Target, a bacterial NAD-dependent protein deacylase: MKKIAVLTGAGVSAESGIATFRDSNGLWENHRVEDVASPEGFARDPGLVLNFYNQRRAQLHTVEPNAGHHLVAALEEDYNVTVITQNIDDLHERAGSTNIIHLHGELLKARPARGDGEVVNWTGDIKLGDTDDKGVQMRPHIVWFGEGVPEIENAAEVVSEADLIIIIGTSMQVYPAAGLVGYAANSVPVVYIDPKPTISYELKRRGNIHLIEKGGSEGMALARKMLPELLND

Starting nanobody, numbered sequentially: ELQLVESGGGLVQAGGSLTVSCAASGFTFRFYDMGWSRQAPGKERELVAAINIRGDTTYADTVKGRFTISRDNAKNTLYLQMNSLKPEDTAMYYCAKIFDLFGFRREYWGQGTQVTVSG

Folding the sequences together gives this model.
């Protein structure tokens, strides 16, 4: 079976009601991003940060996968699919995708704030005073600004082996998609699904980039029709 | 941990040239866009040059045609070649790691290297 890498971002989950509020005067849910998405912000006010992610986790339980998620999962009927997602939601899993790399972690997991303790499933609130067995405060298993991205090398390996790349709901011009696409040979077709796509001069020179100027659900439907020809089936 | 160490700054006469460099460690350099920001006394920090992992470059209008950003992923090193320097280029120059997360863009800076253009 042909191998497809599907790179997804927040745009694929927008139709499910996980709207981003990040652009409201540089605020995320009325919080400065440096206060809720950095190790420094966590150190200053861990209760505020834990509550912020508790609210995001609670919201996740109220939404459902959309047609975009389901169409990505349905590719597994004909192809060997790996989803590489920036999203911290579980909507790809709930739609039936079986191979998923979460680059930036998961709302439904937690880990100790310091050290290399175990990442565990966590579906409810993380409270001040919730600790691992060594007394270390638990935190969301989410990549914050200034932290490393442990899964990035695994994602690069998947892309290097892909026969085709689909990019949905994220910019091809910036990390991580811009970097990851570079691991595939230029002969590998890229289907780029974005309602307002822009492509750098260097990426235009690459060639073999197939734009679909649609949202995730409609764009995936169109992309699926293109795959047999792009893969020379 | 993340470290960005700038070097190569100094005093140079107007019209002269200077190359500054940045040694990066504590992260997988090749996966990130990088840039140079500068801050002159009494002014806000501005990004003057950026380079993505594929080598595409962008420049502020005030430096376009005079400055060249480059990267060496094998050495985890970022460079800024500055030609035709002017007194208004006098600033602290910072190496920047550029990271987009959750739709927000952040720059992470080192300690900086001073460039002073006399004349």

All structures and outcomes here are computed predictions, with no experimental check.

Q: The starting design is the first incumbent, the one to beat. What happens with D to Y at position 56 and L to S at position 101?

A: Predicted binding is greatly reduced, and the incumbent stays. Its D56, in CDR2, lies against the like-charged target E202, while L101, in CDR3, rests on target H104, W144 and F145. Serine may be too small and polar for that aromatic patch, but the variant cannot be placed reliably, and either substitution could be responsible.

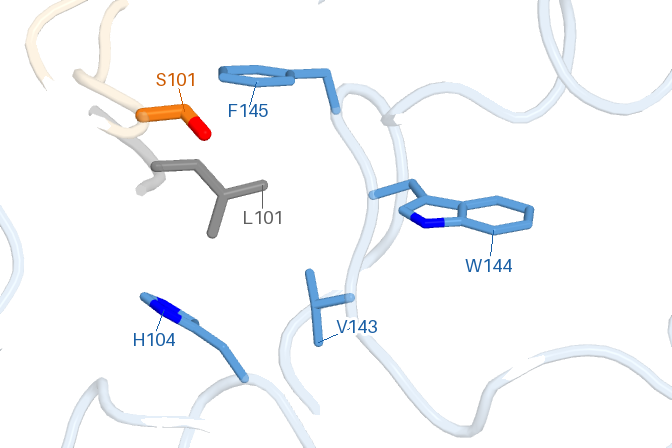
L (gray) to S (orange) at position 101, overlaid on the incumbent's pose, with target H104, W144 and F145 in blue. These views use one predicted model apiece and draw its polar contacts as dashes; only those that persist from model to model count as bonds in the text.

Q: How does R to F at position 30 fare alongside F to V at position 102?

A: The pair ranks far worse and is dropped. Binder R30 forms a salt bridge with target E153 and a hydrogen bond with Y183, neither of which a phenylalanine side chain can make. Binder F102 nestles against target W28, I88 and I142, a patch valine probably cannot fill. The variant's own placement is uncertain.

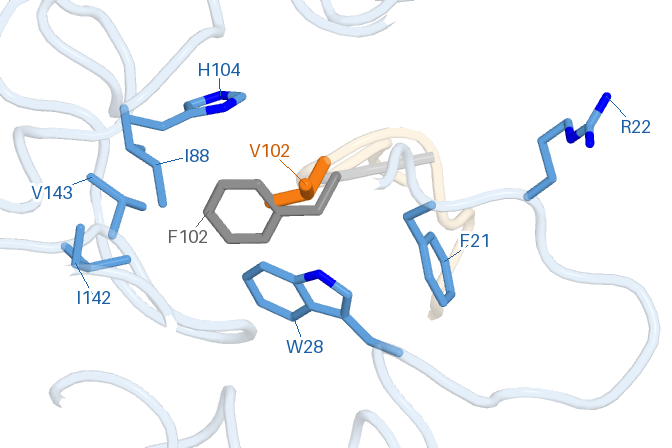
F to V at position 102, near target W28, I88 and I142.

Q: What about T to S at position 28 with I to T at position 53?

A: Predicted binding is improved, making this the incumbent. In CDR1, S28 only grazes the target, as threonine did. T53 gives up isoleucine's packing against target A178 and G179 for a light touch on G179, while binder F31 gains contact with target E153. These small shifts do not clearly explain the gain.

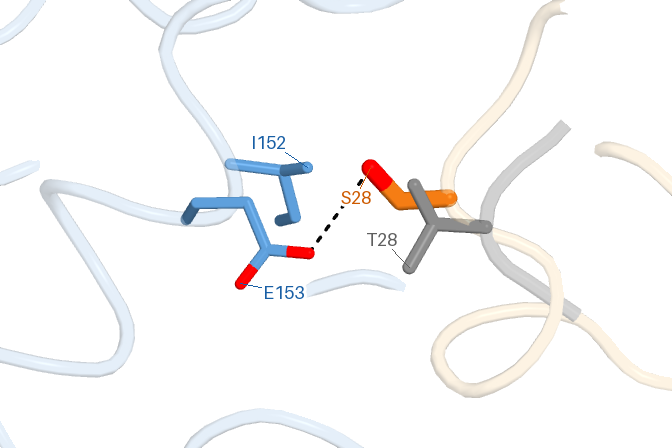
T to S at position 28, beside target I152 and E153.

Q: This step combines F to M at position 31, R to I at position 54 and L to F at position 101. What follows?

A: Predicted affinity decreases, so none is kept. M31 reaches target Y175, P176, G179 and L180 but leaves E153 and A156. I54 adds target L203, and F101 exchanges target H104 and W144 for A37. Binder R30 also loses its salt bridge and hydrogen bond, which may outweigh the new packing.

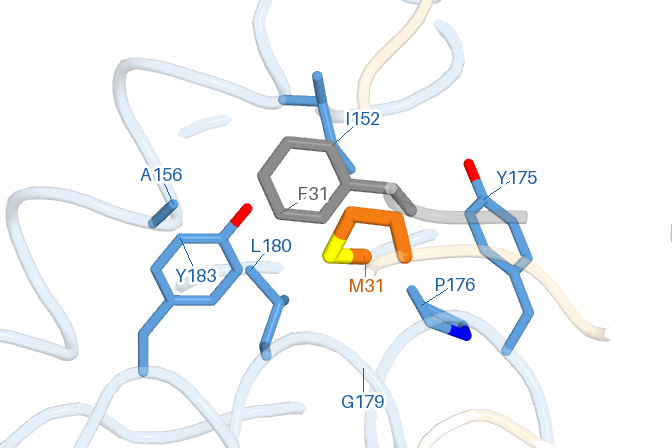
F to M at position 31, among target I152, Y175, L180 and Y183.

Q: What is the effect of F to L at position 31 and F to E at position 99?

A: The variant is predicted to bind more tightly and becomes the incumbent. L31 keeps target I152 and Y183, shifting from E153 and A156 to G179 and L180, a nonpolar setting that plausibly suits leucine. E99 gives up target V143, V149 and Y175, but retains F145 and hydrogen-bonds to the G146 backbone. Either substitution could supply the gain.

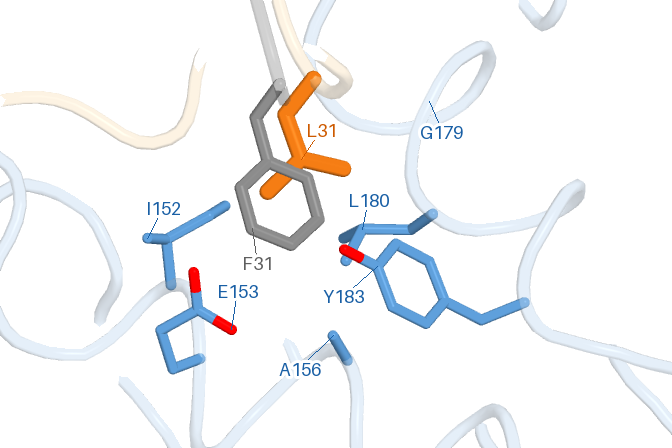
F to L at position 31, with target I152, G179, L180 and Y183.

Q: How do E to F at position 99, D to W at position 100 and F to L at position 104 compare with the incumbent?

A: Together they are predicted to destabilize the complex severely, and are discarded. F99 regains nonpolar contacts but loses the bond to target G146, and W100 adds target V174. Binder F104 spanned target R22, G26, L27, W28, V33 and F145, whereas leucine reaches only F21 and V33. Losing that broad coverage is a likely cost.

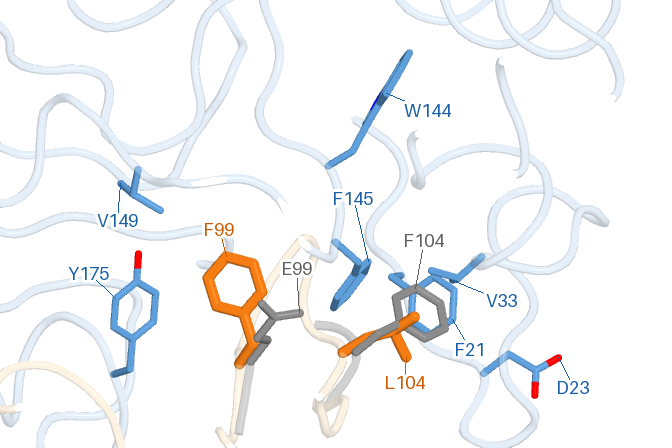
F to L at position 104 and E to F at position 99, with target F21, V33, F145 and Y175.

Q: What comes of L to Y at position 31 and R to H at position 106?

A: This variant ranks worse, leaving the incumbent in place. Y31 sits much as phenylalanine did, touching target E153 and A156 instead of G179 and L180. H106 keeps target F145 but loses arginine's salt bridge to E34. Either change could account for the decline.

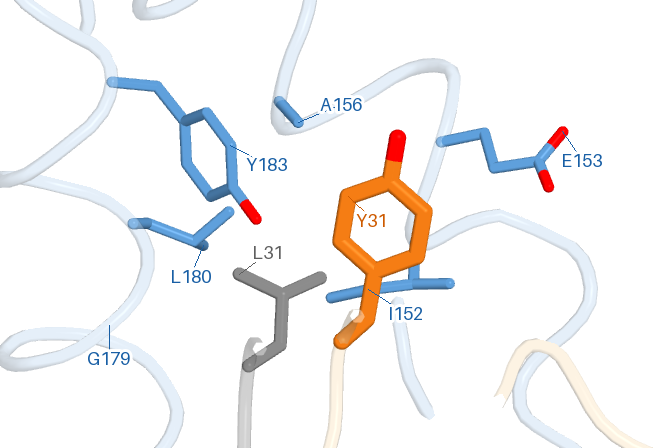
L to Y at position 31, near target I152, E153, A156 and Y183.

Q: What if F to L at position 104 is paired with R to K at position 106?

A: Predicted affinity decreases sharply, and neither is retained. L104 holds only target V33 from the wide surface the ring covered. K106 still touches target F145 but, despite its positive charge, loses the bridge to E34. Even conservative substitutions can apparently lack the necessary shape or reach.

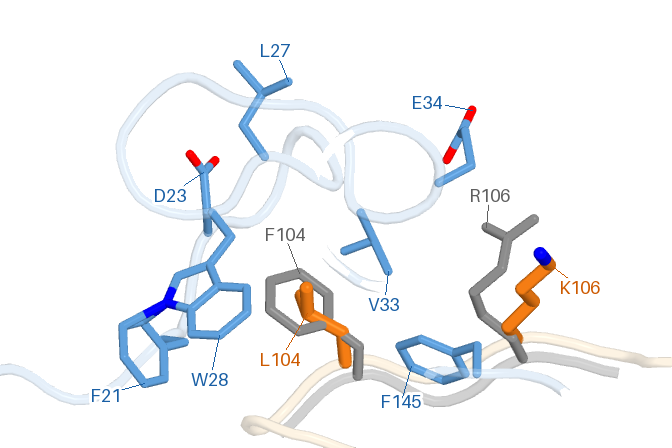
F to L at position 104 and R to K at position 106, with target W28, V33, E34 and F145.

Q: Consider S to Y at position 28, T to S at position 53 and R to H at position 54. How does this step fare?

A: Predicted affinity increases, and all three enter the incumbent. Y28 keeps serine's hydrogen bond to target E153 while adding packing against I152 and E153. S53 moves from target G179 to A178. H54 hydrogen-bonds to the backbone of target M172 instead of A178, and rests against A178 and L203. Nearby, binder N52 and D56 gain hydrogen bonds to the target's Q173 backbone and S200, respectively. CDR2 seems better seated, though Y28 may contribute too.

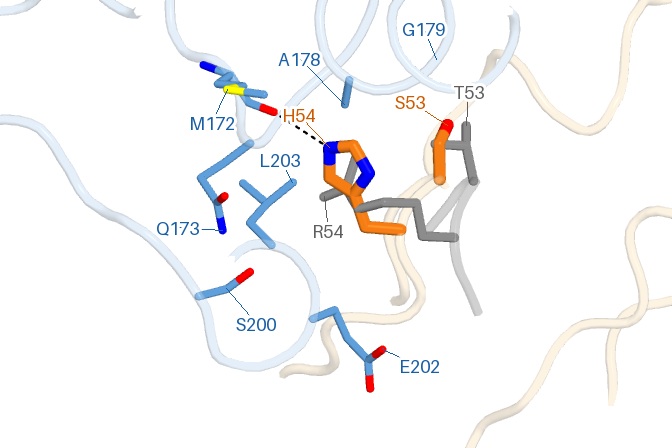
R to H at position 54 and T to S at position 53, with target M172, A178 and L203.

Q: What results from H to V at position 54, F to L at position 104 and R to V at position 105?

A: The variant is predicted to bind much more weakly and is set aside. V54 retains target L203 but loses the bond to M172. L104 again touches only target V33, while position 105 has no stable contact before or after. Each variant with L104 has fallen steeply, which implicates that substitution without isolating it.

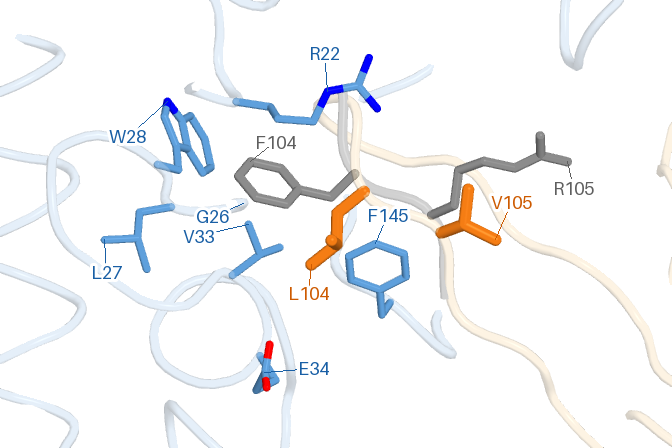
F to L at position 104 and R to V at position 105, with target R22, L27, W28 and V33.

Q: How about L to F at position 31 with L to K at position 101?

A: Predicted binding is reduced, so the incumbent stands. F31 gains target Y175 and P176 but leaves Y183. K101 hydrogen-bonds to the backbone of target W144 but loses packing against V143 and W144, and neighboring binder F102 loses target I88. A charged side chain may suit this largely nonpolar patch less well.

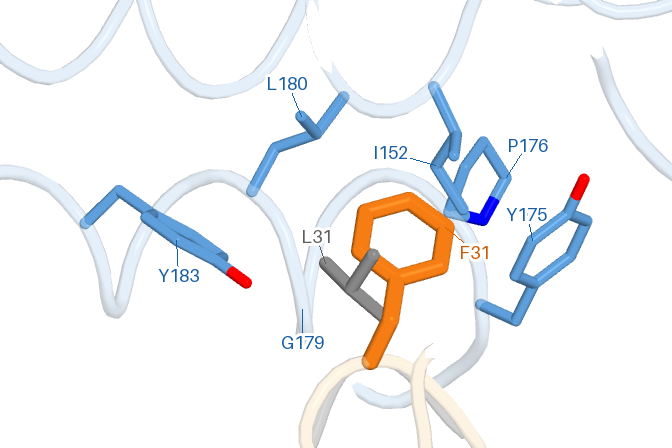
L to F at position 31, among target I152, Y175, P176 and Y183.

Q: What do E to R at position 99 and L to I at position 101 do?

A: They rank far worse and are not carried forward. Arginine reverses the charge where binder E99 bonded to the target G146 backbone, and isoleucine moves the branch point where binder L101 met target H104 and V143 to F145. Both could disturb CDR3, but without a dependable pose this remains conjecture.

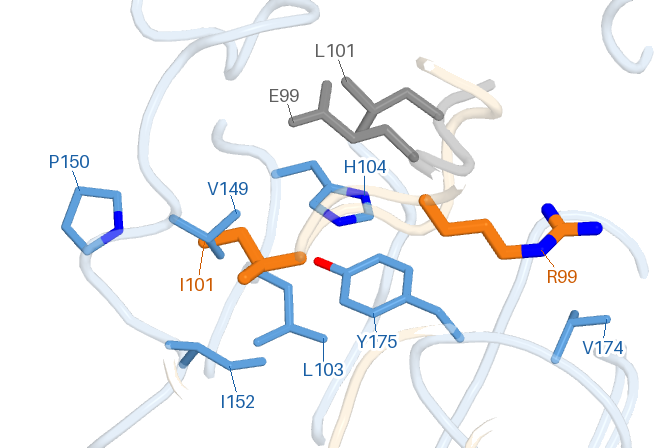
L to I at position 101 and E to R at position 99, overlaid on the incumbent's pose, near target H104, V149 and Y175.

Q: Where does D to R at position 56 with R to V at position 106 lead?

A: The pair is predicted to destabilize the complex and is dropped. R56 still touches target S200 but loses the hydrogen bond to it and the contact with E202, and binder H54 loses its bond to target M172. V106 keeps target F145. The CDR2 hydrogen bonds may matter more than offering target E202 an opposite charge.

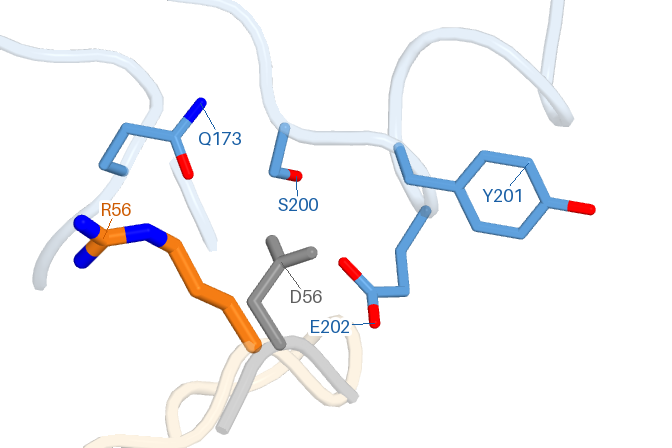
D to R at position 56, beside target S200 and E202.

Q: What happens with Y to L at position 32 and H to G at position 54?

A: Predicted binding is greatly reduced, and the incumbent remains. Binder Y32 leaned on target Y175, while leucine finds no lasting partner. G54 merely brushes target A178, losing L203 and the bond to M172. Removing these rings probably leaves both CDR1 and CDR2 less supported.

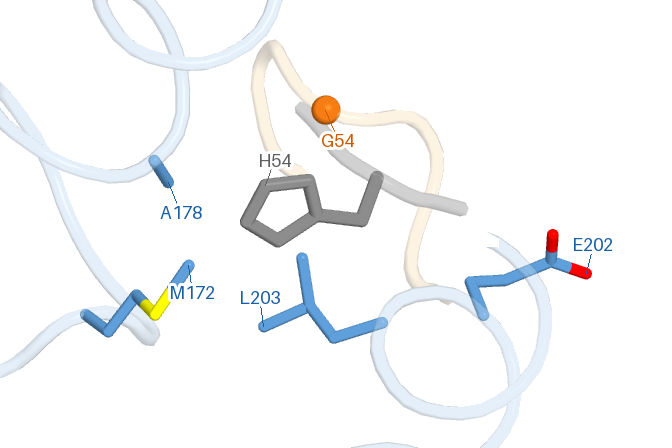
H to G at position 54, near target M172, A178 and L203.

The best design of the series: ELQLVESGGGLVQAGGSLTVSCAASGFYFRLYDMGWSRQAPGKERELVAAINSHGDTTYADTVKGRFTISRDNAKNTLYLQMNSLKPEDTAMYYCAKIEDLFGFRREYWGQGTQVTVSG

It carries Y28, L31, S53, H54 and E99, ranks far better than the start, and has a confidently predicted interface.

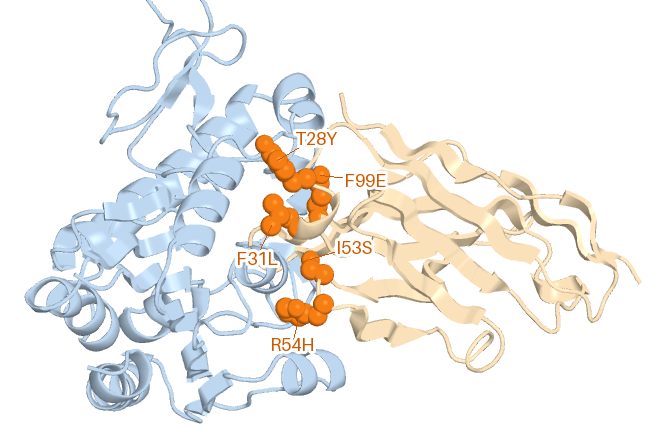
The final complex, with the target pale blue, the binder pale orange and side chains that differ from the start as orange spheres.

Because substitutions always came in groups, preferences at single positions are inferences. In the binder's CDR3, the predictions favor leucine at 101 against target H104 and V143 to F145, phenylalanine at 102 against target W28, I88 and I142, and a broad ring at 104 across target R22, L27, W28, V33 and F145. Glutamate at 99 supplies a hydrogen-bond acceptor for the target G146 backbone.

In CDR1, they favor tyrosine at 28 by target I152 and E153, arginine at 30 by target Y183, leucine at 31 toward target L180, and tyrosine at 32 on target Y175. In CDR2, they favor a small residue at 53, with polar N52, H54 and D56 bonding to target Q173, M172 and S200. They disfavor shrinking the rings at binder positions 32, 54, 102 and 104, replacing L101, and putting arginine at 56 or 99.